Biochemist: What surface does this minibinder cover on its target, a DUF1905 domain-containing protein from Erythrobacteraceae?

The target sequence is: MSFMSPSMRPNRNQALPETTERLDFSGSLRRWTGSSNGVWFFVDIAGEAADQIADYAFMRRLEFGRARGFGSVKVMARVGESRWSTSVFPNGDGQWMLPVKAAIRRAEAIADGDLVRGELALI

The starting binder is: QTEYERILNEIISALSSLEKKLPPDSEAGKKVKQLRDAFRTYGFDAFNESFTKDLKDFGLEDFEDVLKSPEGLKEFVSELEDDVRDMADDEQ

The two are predicted to dock like this:
Amino acid sequence: MSFMSPSMRPNRNQALPETTERLDFSGSLRRWTGSSNGVWFFVDIAGEAADQIADYAFMRRLEFGRARGFGSVKVMARVGESRWSTSVFPNGDGQWMLPVKAAIRRAEAIADGDLVRGELALI
Amino acid sequence: QTEYERILNEIISALSSLEKKLPPDSEAGKKVKQLRDAFRTYGFDAFNESFTKDLKDFGLEDFEDVLKSPEGLKEFVSELEDDVRDMADDEQ
């Protein structure tokens, strides 16, 4: 949570350490089509960004003795002016997916099929 | 033994509930189904070598030690519940 002026911003959560691993991502927002009973929207993350997430997840697994939950990696995501805490999840074949909730989609004016760009800080 | 069995049944019930909240055919959904099916198959014999082999075949070998204690099982389910909350859209 960063703002232009420190004296004018709400107290953000403490800034992430400078050593926090960060990456840029680009991917299409996609509604998950396999359910009539729920709503899921994900940005598909592939290529170099996905490789970086996978390497981080592997190192965290070695450090902590096991994968977390569904193989998730906790992240701080940034898209446009929005910053929020969430997780990214493996989606097979070395790909990852970032859930993007409705409040974020409305704030950033992104919809199903749109190309989404942003930054992840891997926590 | 009876306490462990009761907790295993609670975990199977929790996994069934979580599966319903996951995107169909997602990797997470597949893992929950595979784990629940393994618990149903091996039940109170969760330390069986075939159970351990099935976990490895499913890519779930990380959870072998966690699944040996009630505290570990509860922590694991809590992590899954948190992950489900991160996945779910806020317009449901």

Structural biologist: It covers strands bearing aromatic side chains and a neighbouring arginine-rich loop. All structures and binding outcomes here are computational estimates, not measurements.

Biochemist: What does the binder mutant E27H/D89W do?

Structural biologist: E27 touches target N91, while D89 contacts target V39, A102 and R105. Predicted affinity falls. H27 grazes target P90, and W89 lies against target G38 and W40. Binder D90 takes over the V39 and R105 bonds, so the cause is unclear.

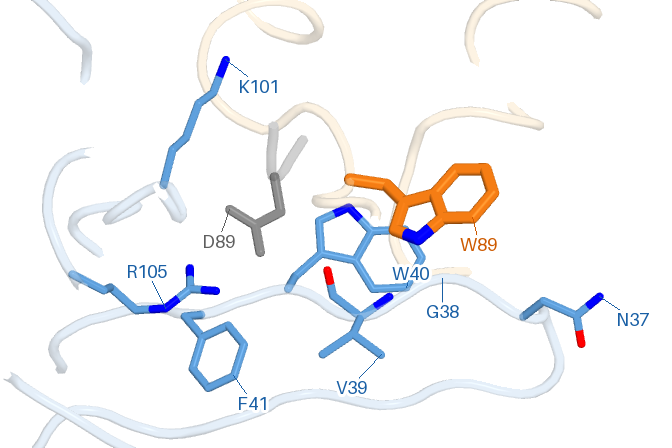
D89W near target V39, W40 and R105, with the old side chain gray, the new one orange and target residues blue. These views use one predicted model apiece and draw its polar contacts as dashes; a bond that most other predictions lack is treated as absent in the text.

Biochemist: And E79D/V84F/A88F?

Structural biologist: E79 forms a salt bridge with target R66, V84 touches target F70, and A88's backbone bonds to target K101. Predicted affinity falls sharply. No reliable arrangement emerges, so contacts cannot explain why.

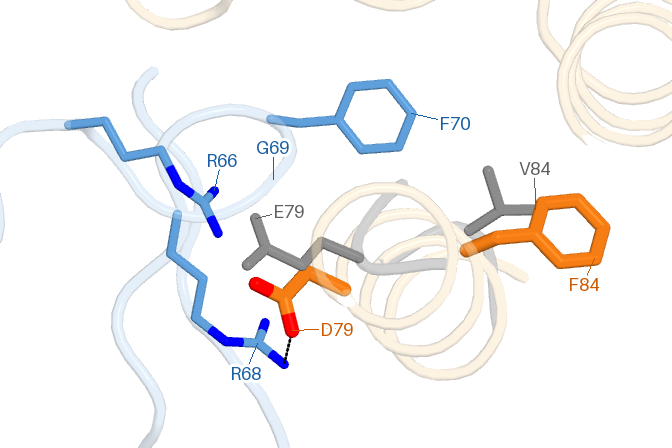
E79D and V84F with target R66, R68 and F70.

Biochemist: What about L22R/E75M?

Structural biologist: L22 rests on target F70, and E75 pairs with target R66. This is expected to hurt badly. R22 only brushes target W40, and M75 hardly reaches R66. Losing both hydrophobic packing and a charge pair probably matters.

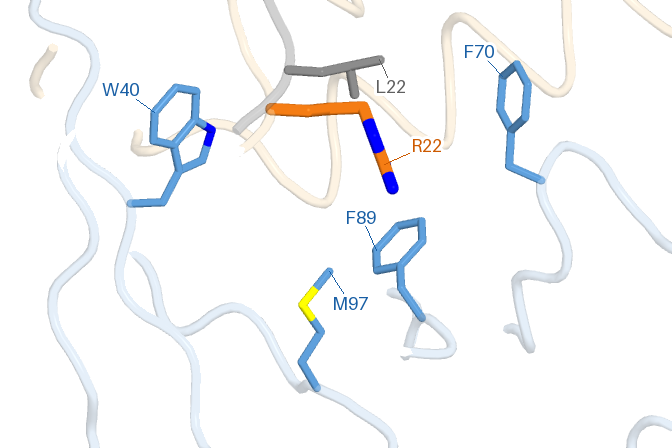
L22R among target W40, F70 and F89.

Biochemist: How does E75A/D83F fare?

Structural biologist: E75 has that R66 pairing; D83 pairs with target R68 and hydrogen-bonds to target S72 and F70's backbone. Predicted affinity falls steeply. The binder has no dependable placement, perhaps because two acids facing the basic loop are gone.

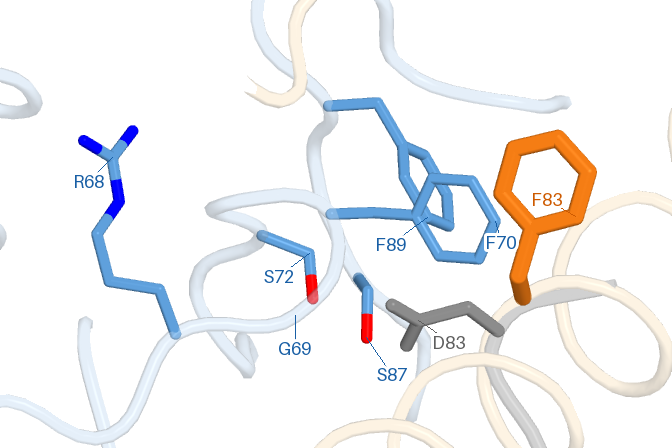
D83F beside target R68, F70 and S72.

Biochemist: And S26L/A28N?

Structural biologist: S26 touches target W32, and A28 target F70. These replacements are expected to hurt. L26 meets target M97 instead, while N28 skims target F70 and P90. A polar amide may suit that nonpolar patch poorly.

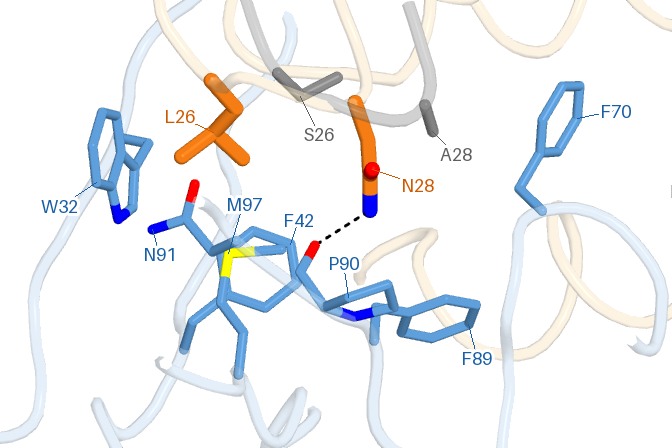
S26L and A28N with target W32, F70 and M97.

Biochemist: What happens with L22D/D25L/L80R?

Structural biologist: L22 and L80 both contact target F70, while D25 grazes target W32. Predicted affinity falls. The binder shifts: D22 brushes target N91, L25 meets target M97, and R80 bonds to target G69's backbone. Binder P23 loses three aromatic partners, a plausible cost.

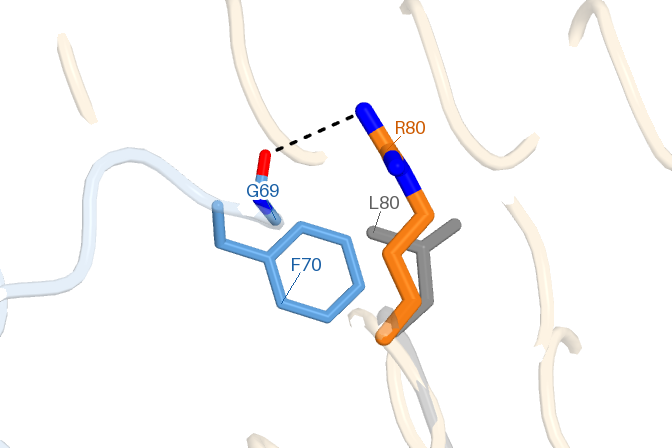
L80R beside target G69 and F70.

Biochemist: What about V32A/D62G?

Structural biologist: V32 touches target F70; D62 pairs with target R61 and contacts target R66 and A67. Predicted affinity rises, making this the parent sequence. A32 still touches F70, G62 makes little contact, and binder E27 gains target P90. Smaller residues may let the binder settle, though the contacts offer no clear explanation.

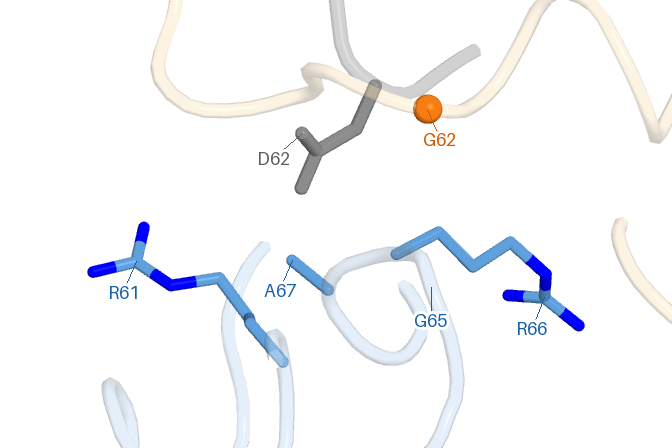
D62G near target R61, R66 and A67.

Biochemist: On that parent sequence, what does L22W/D83W do?

Structural biologist: L22 sits against target F70, and D83 bonds to target R68 and S72. The pair is expected to hurt greatly. No trustworthy complex emerges; the bulky rings may crowd the interface, and tryptophan cannot replace the salt bridge.

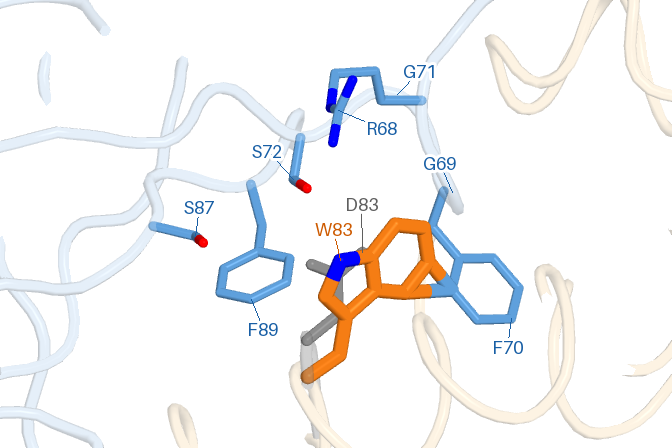
D83W with target R68, F70 and S72.

Biochemist: And S26E/E75D/D90E?

Structural biologist: S26 touches target W32, E75 now only grazes target R66, and D90 contacts target K101 through A103. Predicted affinity falls a long way. E26 adds target M97 and D75 stays marginal, but E90 finds no stable partner, suggesting that keeping the charge there is insufficient.

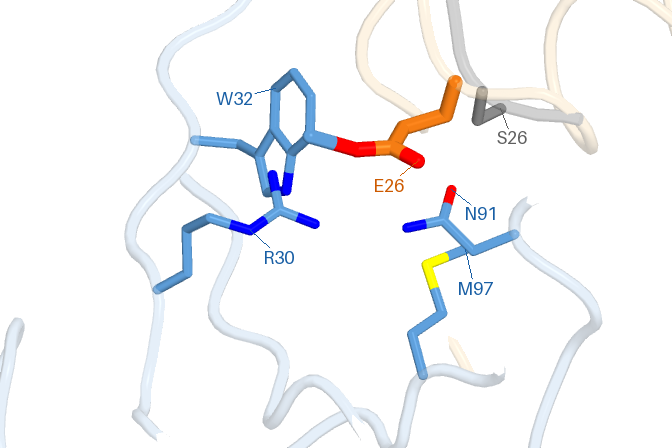
S26E near target W32 and M97.

Biochemist: How about L22R/D90H?

Structural biologist: L22 contacts target F70, and D90 that same K101 stretch. Predicted affinity falls sharply. R22 skims target W40, H90 scarcely reaches target K101 and A102, and binder A28 leaves F70. Charge at binder position 22 seems ill suited to its aromatic surroundings.

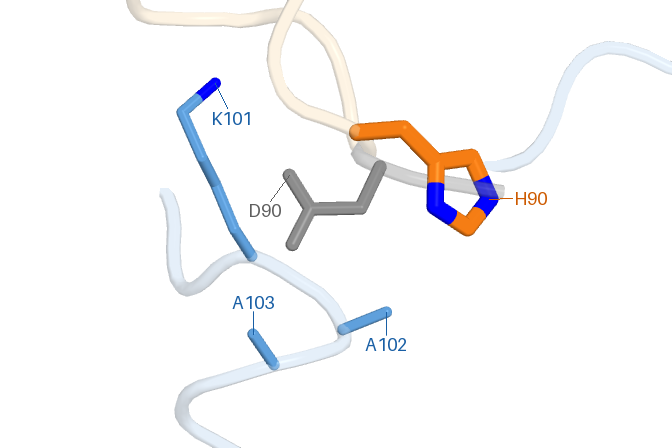
D90H beside target K101, A102 and A103.

Biochemist: What does A28L/E61S/E79D do?

Structural biologist: A28 touches target F70, while E61 and E79 pair with target R61 and R66, respectively. This mutant is expected to hurt severely. L28 adds target F89 and M97, but S61 merely hydrogen-bonds to R61, and D79 just rests against target R68. The lost salt bridges may outweigh the extra packing.

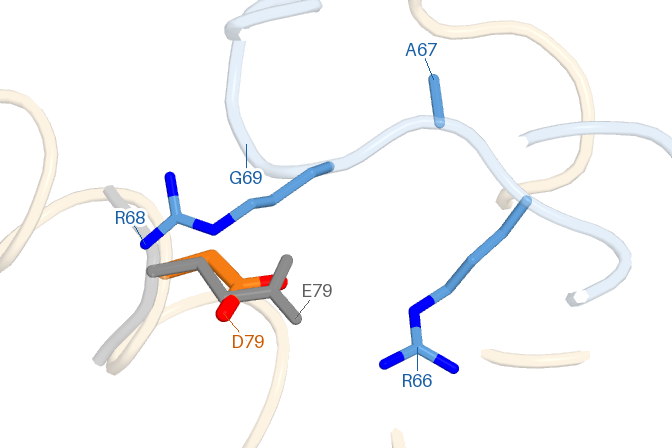
E79D with target R66, R68 and G69.

Biochemist: And K21M/E27L/K31Q?

Structural biologist: K21 grazes target W40, E27 lies along target P90 through G92, and K31 bonds to target F70's backbone. Predicted affinity rises, and this becomes the parent sequence. The binder shifts, with M21 against W40, Q31 against F70, and L27 on P90, its backbone bonding to that of target N91. Binder L22 gains target F89. Uncharged side chains probably suit this hydrophobic surface better, though no single replacement can take the credit.

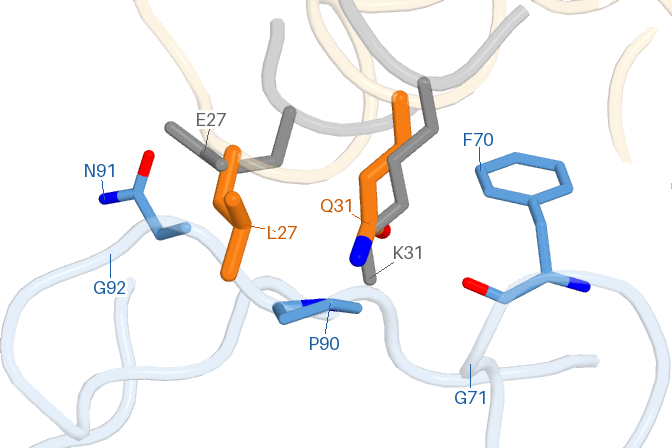
E27L and K31Q with target F70, P90 and N91.

Biochemist: From there, what about F76Y/E79D?

Structural biologist: F76 touches target G69; E79 bonds to G69's backbone and pairs with target R66. The change is expected to hurt. Y76 gains a hydrogen bond to G69, while D79 loses its own but keeps the salt bridge. Glutamate's longer reach may fit this loop better.

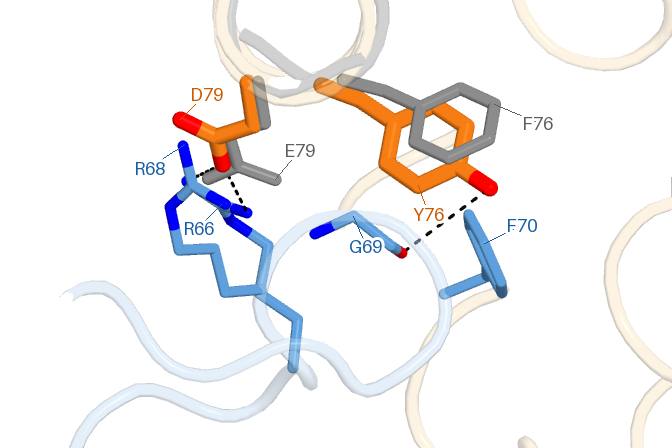
F76Y and E79D beside target R66, R68 and G69.

Biochemist: How does A38I/E79D/A88F fare?

Structural biologist: Neither alanine has a steady target contact, while E79 engages target R66, R68 and G69. Predicted affinity falls steeply. The binder moves, I38 remains unengaged, D79 keeps those partners, and F88 meets target W40. Binder L27 and A28 lose their backbone bonds to target N91 and P90, which may explain the drop.

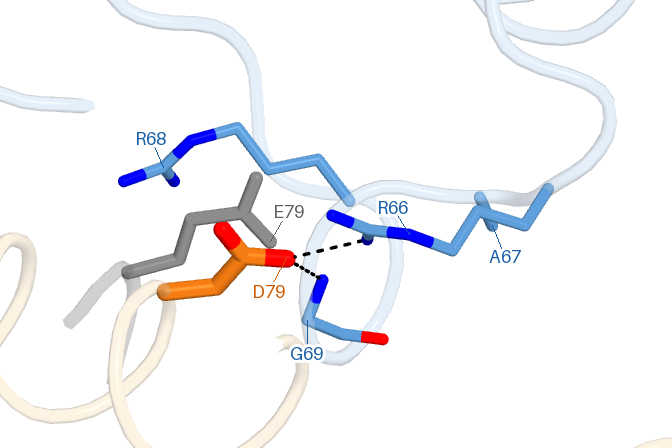
E79D near target R66, R68 and G69.

Biochemist: And V66N/V84F?

Structural biologist: V66 rests against target R66, and V84 now lacks a stable target partner. These are expected to hurt greatly. N66 hydrogen-bonds to R66 and F84 reaches target W40, but binder L22 leaves target F89, and binder P23 and S26 leave target M97. The added bulk may displace that binder loop.

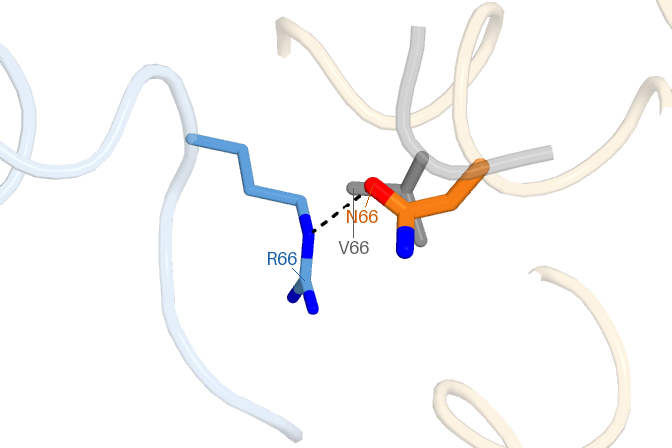
V66N beside target R66.

Biochemist: What happens with A28I/V84F?

Structural biologist: A28 touches target F89 and shares a backbone hydrogen bond with target P90; V84 is unengaged. Predicted affinity falls sharply. In the shifted complex, I28 keeps only F89, F84 finds no steady partner, and binder L22 loses target F70 and F89. The larger side chains probably disturb a close fit.

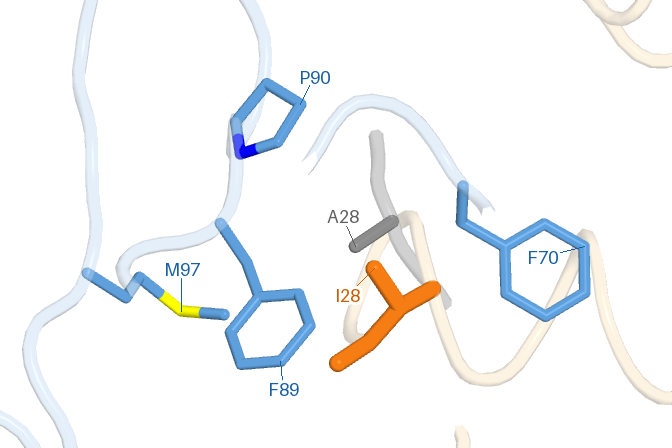
A28I among target F70, F89 and P90.

Biochemist: Which design is best overall?

Structural biologist: The one carrying K21M/E27L/K31Q/V32A/D62G, which has higher predicted affinity than the start and a confidently modelled interface.

Its sequence is: QTEYERILNEIISALSSLEKMLPPDSLAGKQAKQLRDAFRTYGFDAFNESFTKDLKDFGLEGFEDVLKSPEGLKEFVSELEDDVRDMADDEQ

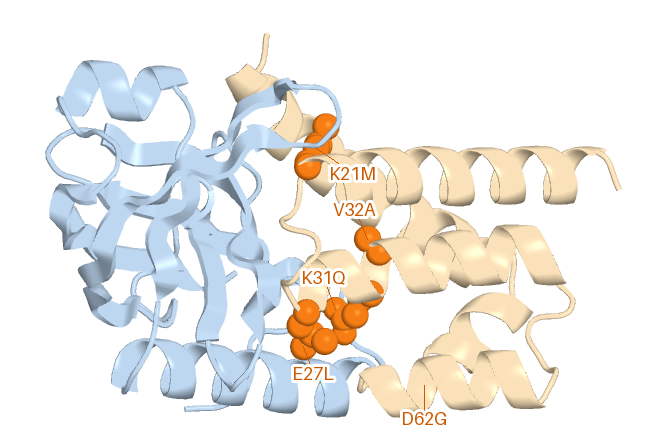
The final complex, with the target pale blue, the binder pale orange and side chains that differ from the start as orange spheres.

Biochemist: So what does this target want from a binder?

Structural biologist: The predictions favor a hydrophobic patch bordered by acids. Binder leucines 15, 18, 22, 35, 60 and 80 gather around target F70, while binder M21, P23, P24 and M87 cover target W32, W40 and F42. Binder L27 and a small A28 lie close enough for backbone bonds to target N91 and P90. Binder E61, E79, D82, D83 and D86 supply negative charge to the target's R12, R61, R66, R68 and K74.

The predictions disfavor charged residues or tryptophan at binder position 22, larger residues at 28, aspartate at 79, and aromatic rings at 83, 84 or 88. Those replacements always come with others, so each warning is an inference. Gaining a contact appears to count for little when existing packing, salt bridges or backbone bonds give way.